The target is a bacterial helix-turn-helix domain protein.

Target sequence: MIQLDIVFGAPVRYIQSMAEEIKRLFTVNEACTYLSISRMSLYRMMERKEIAPVKIGNRTLFDKRDLDEFIEKAKK

Starting minibinder sequence: SPEEALRAVDFFADEADNGEVFPEGDLSALLDGIVEIGFNEKVVRRLARFAKKHGYADELISILQRKAKTSPKAAELLRQFQAALAQ

Predicted complex (target, then binder):
Amino acid sequence: MIQLDIVFGAPVRYIQSMAEEIKRLFTVNEACTYLSISRMSLYRMMERKEIAPVKIGNRTLFDKRDLDEFIEKAKK
Amino acid sequence: SPEEALRAVDFFADEADNGEVFPEGDLSALLDGIVEIGFNEKVVRRLARFAKKHGYADELISILQRKAKTSPKAAELLRQFQAALAQ
């Protein structure tokens, strides 16, 4: 019931959660900031196939899940 | 391999073509990478083209001059880079 009185059945927190899932692609700068690494380091990760970029037109982007997976692997 | 260094320069050039402006730290790391990976005449020419197109020539020279004080490879890169810029 509470779902119907918020935003067509979705609470504000649920809507924000869906927006966060929709933002899946990071620019080169966003990826560097997120991982706390230099641009050259990110390039080397790409060369070593540790992360694969997503190409849309001329843009080089990165899937947040791939960035998170890299972080998890680095904890070992 | 020099081909890996060439691709690194092209990565930076593509980002600059899309409007990115690099801080000194990114440029310094690129140069360190080129020295570590290895470079040939082709890499140096591509770096010079990148530097001329995006206005980084003076900054790259300044960075390389500092690195050349402790790195013979950086000194050689500097000499070749300056020669390529003069063309």

All structures and binding outcomes described here are computed predictions rather than measurements.

The first variant combines E4D, R7Q and E36M. In the binder's first helix, Glu4 makes a backbone hydrogen bond to target Tyr43 and lies against the like-charged Glu47, while Arg7 rests on Tyr43 and pairs with Glu47. In its second helix, Glu36 forms a salt bridge with target Arg44. Predicted binding is much weaker, and no reliable pose emerges. Removing the charges behind both salt bridges is a plausible cause, although the substitutions cannot be judged separately.

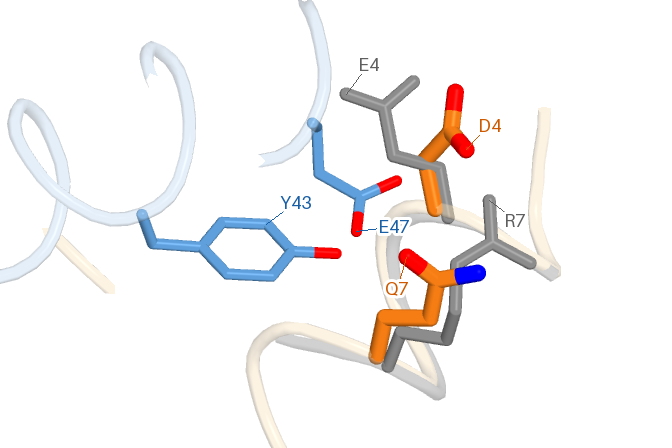
R7Q and E4D near target Tyr43 and Glu47, overlaid on the earlier pose, with old side chains gray, new ones orange and target residues blue. The close-ups each come from a single predicted structure, whose polar contacts are dashed; the text counts only contacts that most of the models share.

Next come A8I and A29L. Binder Ala8, in the first helix, sits against target Met40 and Tyr43, with a backbone hydrogen bond to the latter; Ala29, in the second, only grazes Ser38 and Met40. The calculation strongly disfavors the pair and cannot place the binder with confidence. Branched isoleucine may crowd the space that alanine fills at position 8, but the leucine could also be responsible.

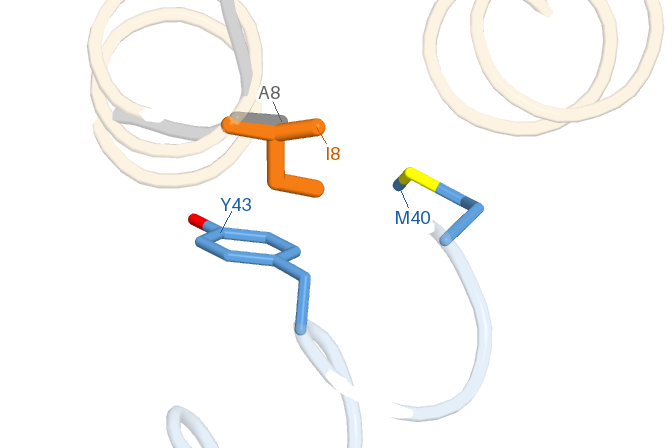
A8I beside target Met40 and Tyr43, overlaid on the earlier pose.

A29E changes only the binder alanine at the edge of target Ser38 and Met40. This variant outperforms the starting design in silico and becomes the incumbent, the best design so far. Glu29 hydrogen-bonds to Ser38 and lies along Met40, suggesting that the site suits a flexible side chain with a polar tip. The gain comes even though binder Glu15 loses its salt bridge to target Arg39 and binder Glu20 its hydrogen bond to Asn29.

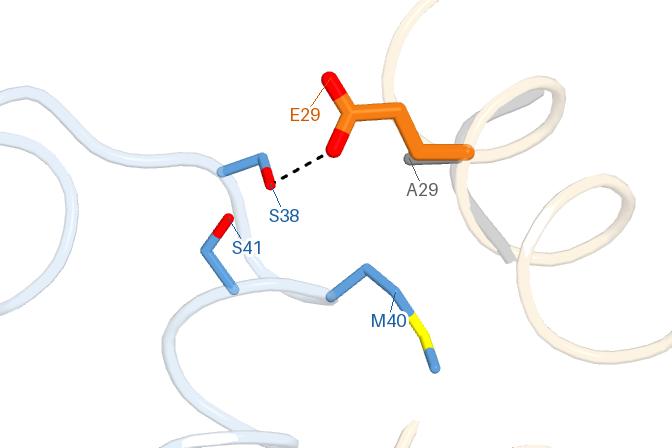
A29E with target Ser38, Met40 and Ser41.

E4I and E29P then replace the binder's Glu4, which touches target Tyr43 and Glu47, and Glu29, which engages Ser38 and Met40. The predicted effect is strongly negative, leaving no dependable model of the complex. Proline cannot reproduce the hydrogen bond to Ser38 and may distort the second helix, though the isoleucine's share is unknown.

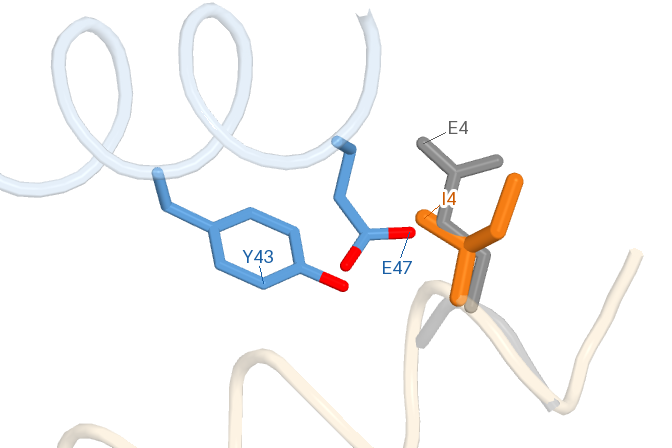
E4I near target Tyr43 and Glu47, overlaid on the earlier pose.

E15N shortens and neutralizes a side chain of the binder's first helix that rests on target Val28. The variant underperforms the incumbent in silico. Asn15 still touches Val28, and the only contact lost is the distant one between binder Glu4 and target Glu47. The contacts offer no clear explanation.

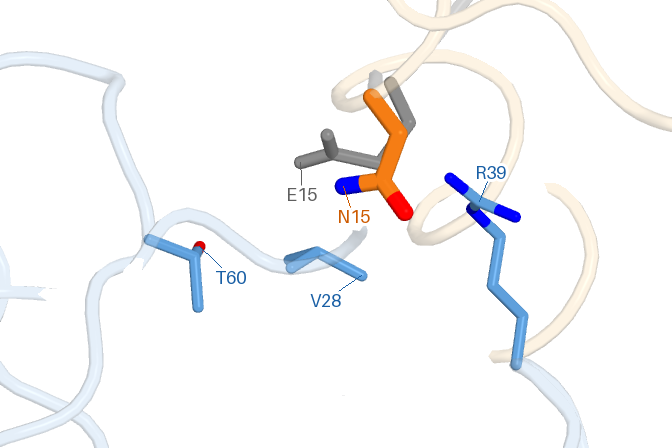
E15N with target Val28, Arg39 and Thr60.

In the same helix, F12E replaces a ring that lies across target Arg39 and Met40. This substitution is predicted to destabilize the complex. Glu12 forms a salt bridge with Arg39 but leaves Met40, while binder Asp26 loses its own bridge to that arginine, and binder Arg7 and Glu15 lose their packing contacts. Another acid near Arg39 apparently competes with an existing partner and is a poor exchange for aromatic packing.

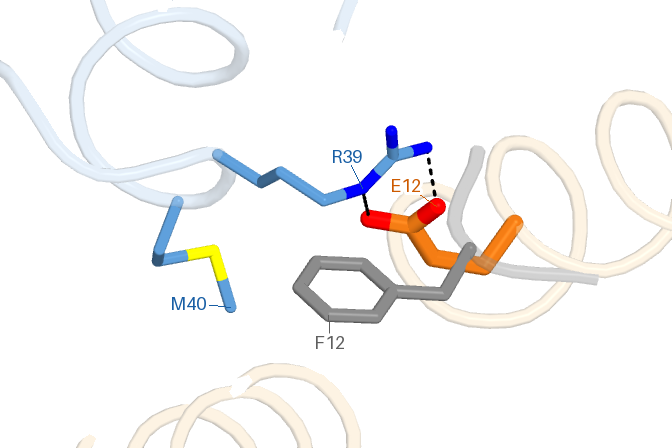
F12E with target Arg39 and Met40.

Another variant pairs E15N with E29Y, altering the binder's contact with target Val28 and its hold on Ser38 and Met40. Predicted binding is far weaker. The binder adopts a different pose, with Asn15 hydrogen-bonded to target Arg65 and Tyr29 against Leu25, Arg59 and Leu61. The bulky tyrosine may fit poorly in the original site, but E15N is already disfavored alone in this background.

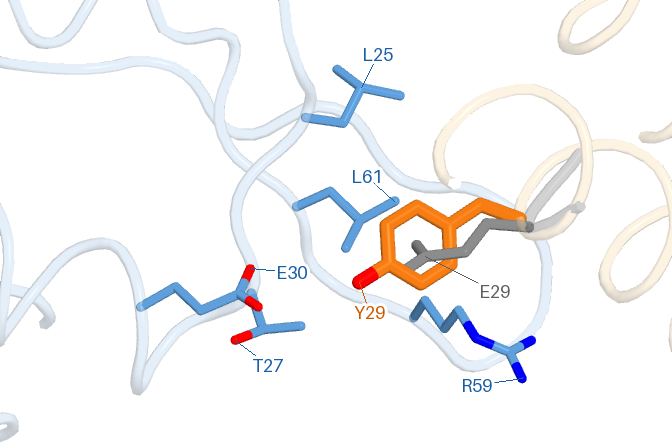
E29Y with target Leu25, Thr27, Glu30, Arg59 and Leu61, with the old binder overlaid on the new pose.

F11W enlarges the ring in the binder's first helix that nestles among target Val28, Tyr43 and Met46. The calculation disfavors it. Trp11 keeps those partners and adds Arg39, while binder Glu15 and Glu20 regain their polar links to target Arg39 and Asn29. These gains do not explain the outcome; the larger indole may simply fit the patch less comfortably.

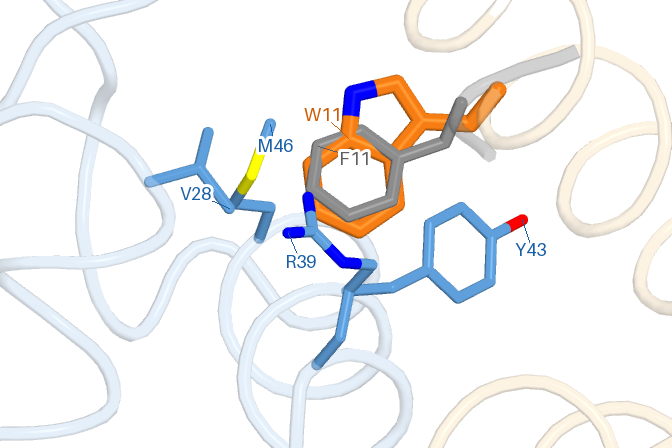
F11W among target Val28, Arg39, Tyr43 and Met46.

A8T, F11D and F12Y together remodel this face of the helix, where binder Ala8 meets target Met40 and Tyr43, Phe11 meets Val28, Tyr43 and Met46, and Phe12 meets Arg39 and Met40. Their predicted effect is negative. Thr8 retains only Met40, and Tyr12 trades Met40 for Tyr43. Asp11 finds a salt bridge with target Lys55 but abandons Val28 and Met46. Lost hydrophobic packing and a looser grip on Tyr43 probably outweigh the new polar contacts, though no single substitution can be blamed.

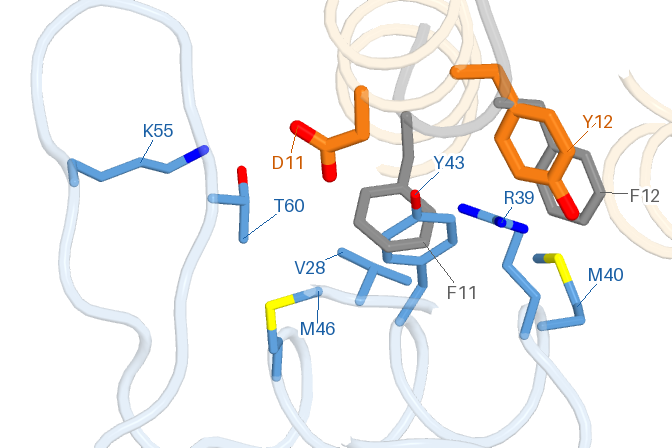
F11D and F12Y with target residues including Val28, Arg39, Met40, Tyr43, Met46 and Lys55.

F11I puts a branched aliphatic side chain in place of the binder ring touching target Val28, Tyr43 and Met46. Predicted binding is weaker. Ile11 reaches only Tyr43, which in turn loses its contacts with binder Glu4 and Arg7, although some packing is gained elsewhere. Taken with the tryptophan result, this suggests that hydrophobicity is not enough and that the patch prefers phenylalanine's size and shape.

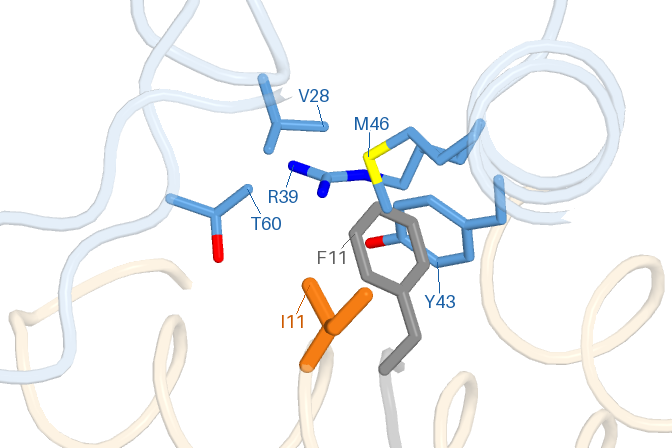
F11I with target Val28, Arg39, Tyr43, Met46 and Thr60.

The next variant carries A8M, F11V and E20L. Binder Ala8 and Phe11 flank target Tyr43, while Glu20, in the loop after the first helix, lies against Arg39 and forms a salt bridge with it. The combination underperforms severely in silico, and its binding pose is uncertain. Crowding at position 8, underfilling at position 11 and removal of the loop's charge could each contribute.

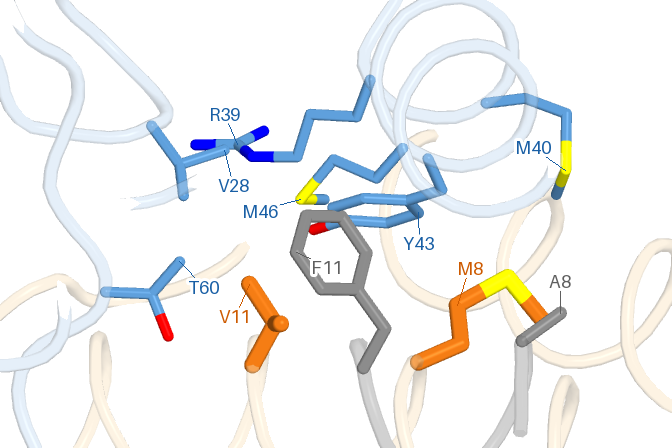
F11V and A8M with target residues including Val28, Arg39, Met40, Tyr43 and Met46.

E4D returns alongside F22D. Binder Glu4 contacts target Tyr43 and Glu47, and Phe22, in the loop, leans on Arg39. The pair is predicted to destabilize the complex greatly. Asp4 keeps the backbone hydrogen bond and the like-charge proximity to Glu47, but loses its packing. Asp22 makes no lasting contact, and binder Glu20 exchanges its salt bridge to Arg39 for a backbone hydrogen bond. The arginine may need a nonpolar neighbor more than another acid, although E4D could share responsibility.

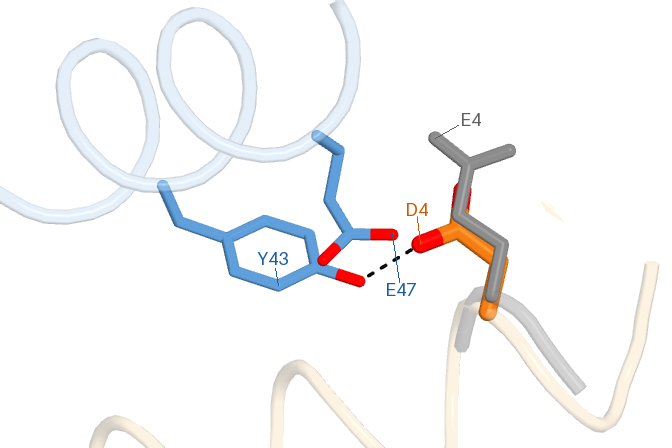
E4D with target Tyr43 and Glu47.

E36P replaces the glutamate in the binder's second helix that pairs with target Arg44. The substitution is disfavored by the calculation. Pro36 has no steady partner, and binder Glu4 also loses its contacts with target Tyr43 and Glu47. The missing salt bridge is a likely cost, perhaps compounded by proline disturbing the helix.

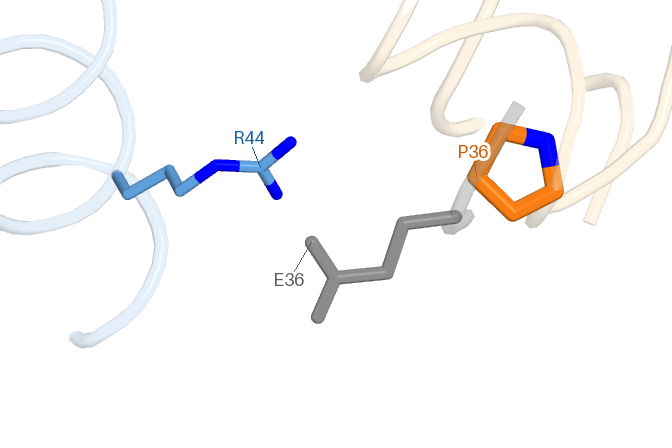
E36P near target Arg44.

I37M and Y56L are introduced together. Binder Ile37, in the second helix, just brushes target Met40, whereas Tyr56, in the fourth, has no persistent target contact. Predicted binding is stronger, and both substitutions enter the incumbent. Met37 reaches target Tyr43, while Leu56 stays off the interface. The longer, flexible methionine plausibly improves packing, but an indirect effect of Leu56 cannot be excluded.

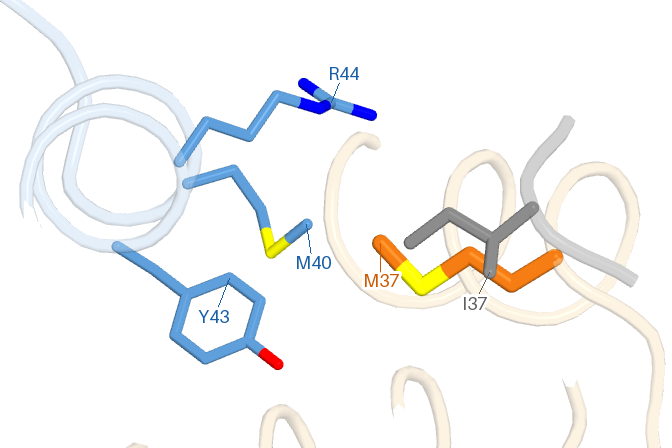
I37M with target Met40, Tyr43 and Arg44.

E4Q, E15N and Q80R follow. Binder Glu4 hydrogen-bonds through the backbone to target Tyr43 and sits near the like-charged Glu47, Glu15 rests on Val28, and Gln80, in the fifth helix, has no regular target partner. The calculation favors this variant, which becomes the incumbent.

Gln4 preserves the hydrogen bond while removing the like-charge pairing. Asn15 keeps Val28 and now hydrogen-bonds to target Arg39; Arg80 remains off the interface. In the binder loop, Glu20 stops packing on Arg39 but gains hydrogen bonds to the backbone of target Val28 and Asn29, and Val21 adds a backbone bond to Asn29. Relieved repulsion and a better-anchored loop may explain the gain. Because E15N alone was disfavored earlier, it either benefits from its new context or is outweighed by its companions.

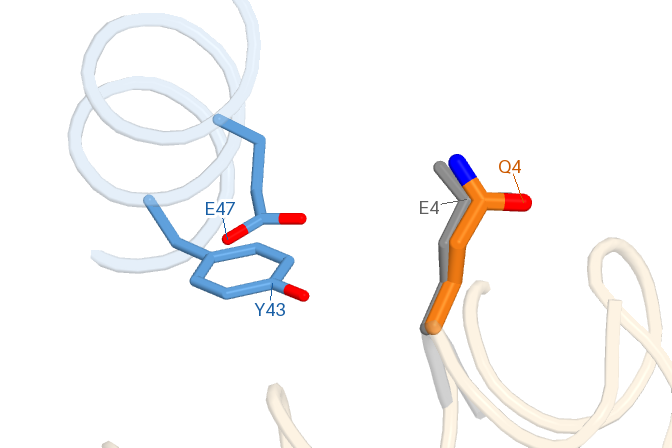
E4Q with target Tyr43 and Glu47.

F22L, V35I and Q82L alter the binder's loop residue against target Arg39 and two helical positions without steady target contacts. Predicted binding is essentially unchanged, so the incumbent stands. Leu22 still lies on Arg39, binder Val21 gains a backbone hydrogen bond to it, and Ile35 and Leu82 remain uninvolved. Position 22 appears to accept a nonpolar side chain without requiring a ring.

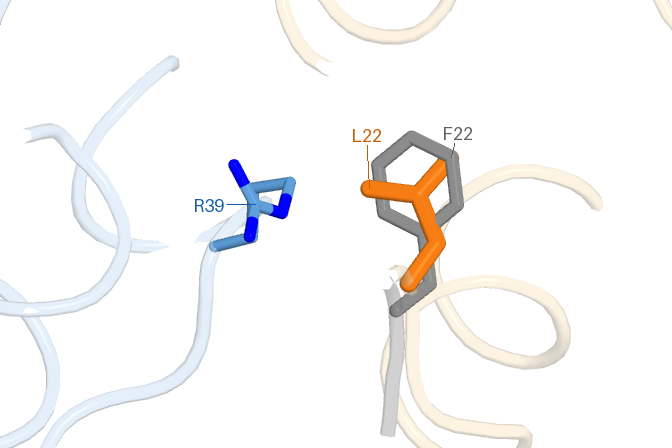
F22L beside target Arg39.

The best design overall carries E4Q, E15N, A29E, I37M, Y56L and Q80R. Its interface is modelled with confidence, and its predicted binding is much stronger than that of the starting design.

Final binder sequence: SPEQALRAVDFFADNADNGEVFPEGDLSELLDGIVEMGFNEKVVRRLARFAKKHGLADELISILQRKAKTSPKAAELLRRFQAALAQ

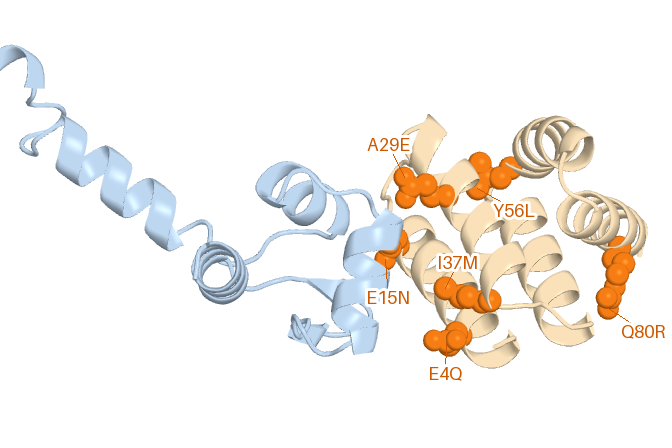
The final complex, with the target pale blue, the binder pale orange and side chains that differ from the start shown as orange spheres.

Against this target, the predictions favor a binder helix with closely fitted nonpolar side chains: Phe11 on target Val28, Tyr43 and Met46, Phe12 on Arg39 and Met40, and probably a small residue such as Ala8 against Tyr43. Polar groups surround this core. The best design pairs binder Arg7 with target Glu47, Glu36 with Arg44, and Glu20 and Asp26 with Arg39, which also has a nonpolar neighbor in Phe22 or Leu22. Binder Glu29 suits target Ser38 and Met40, while neutral Gln4 and flexible Met37 are favored only as parts of combinations.

The predictions argue against enlarging or shrinking the binder's Phe11, exchanging its interface rings for acids, and placing proline in its second helix. They also caution that a new salt bridge may not repay the packing given up to make it.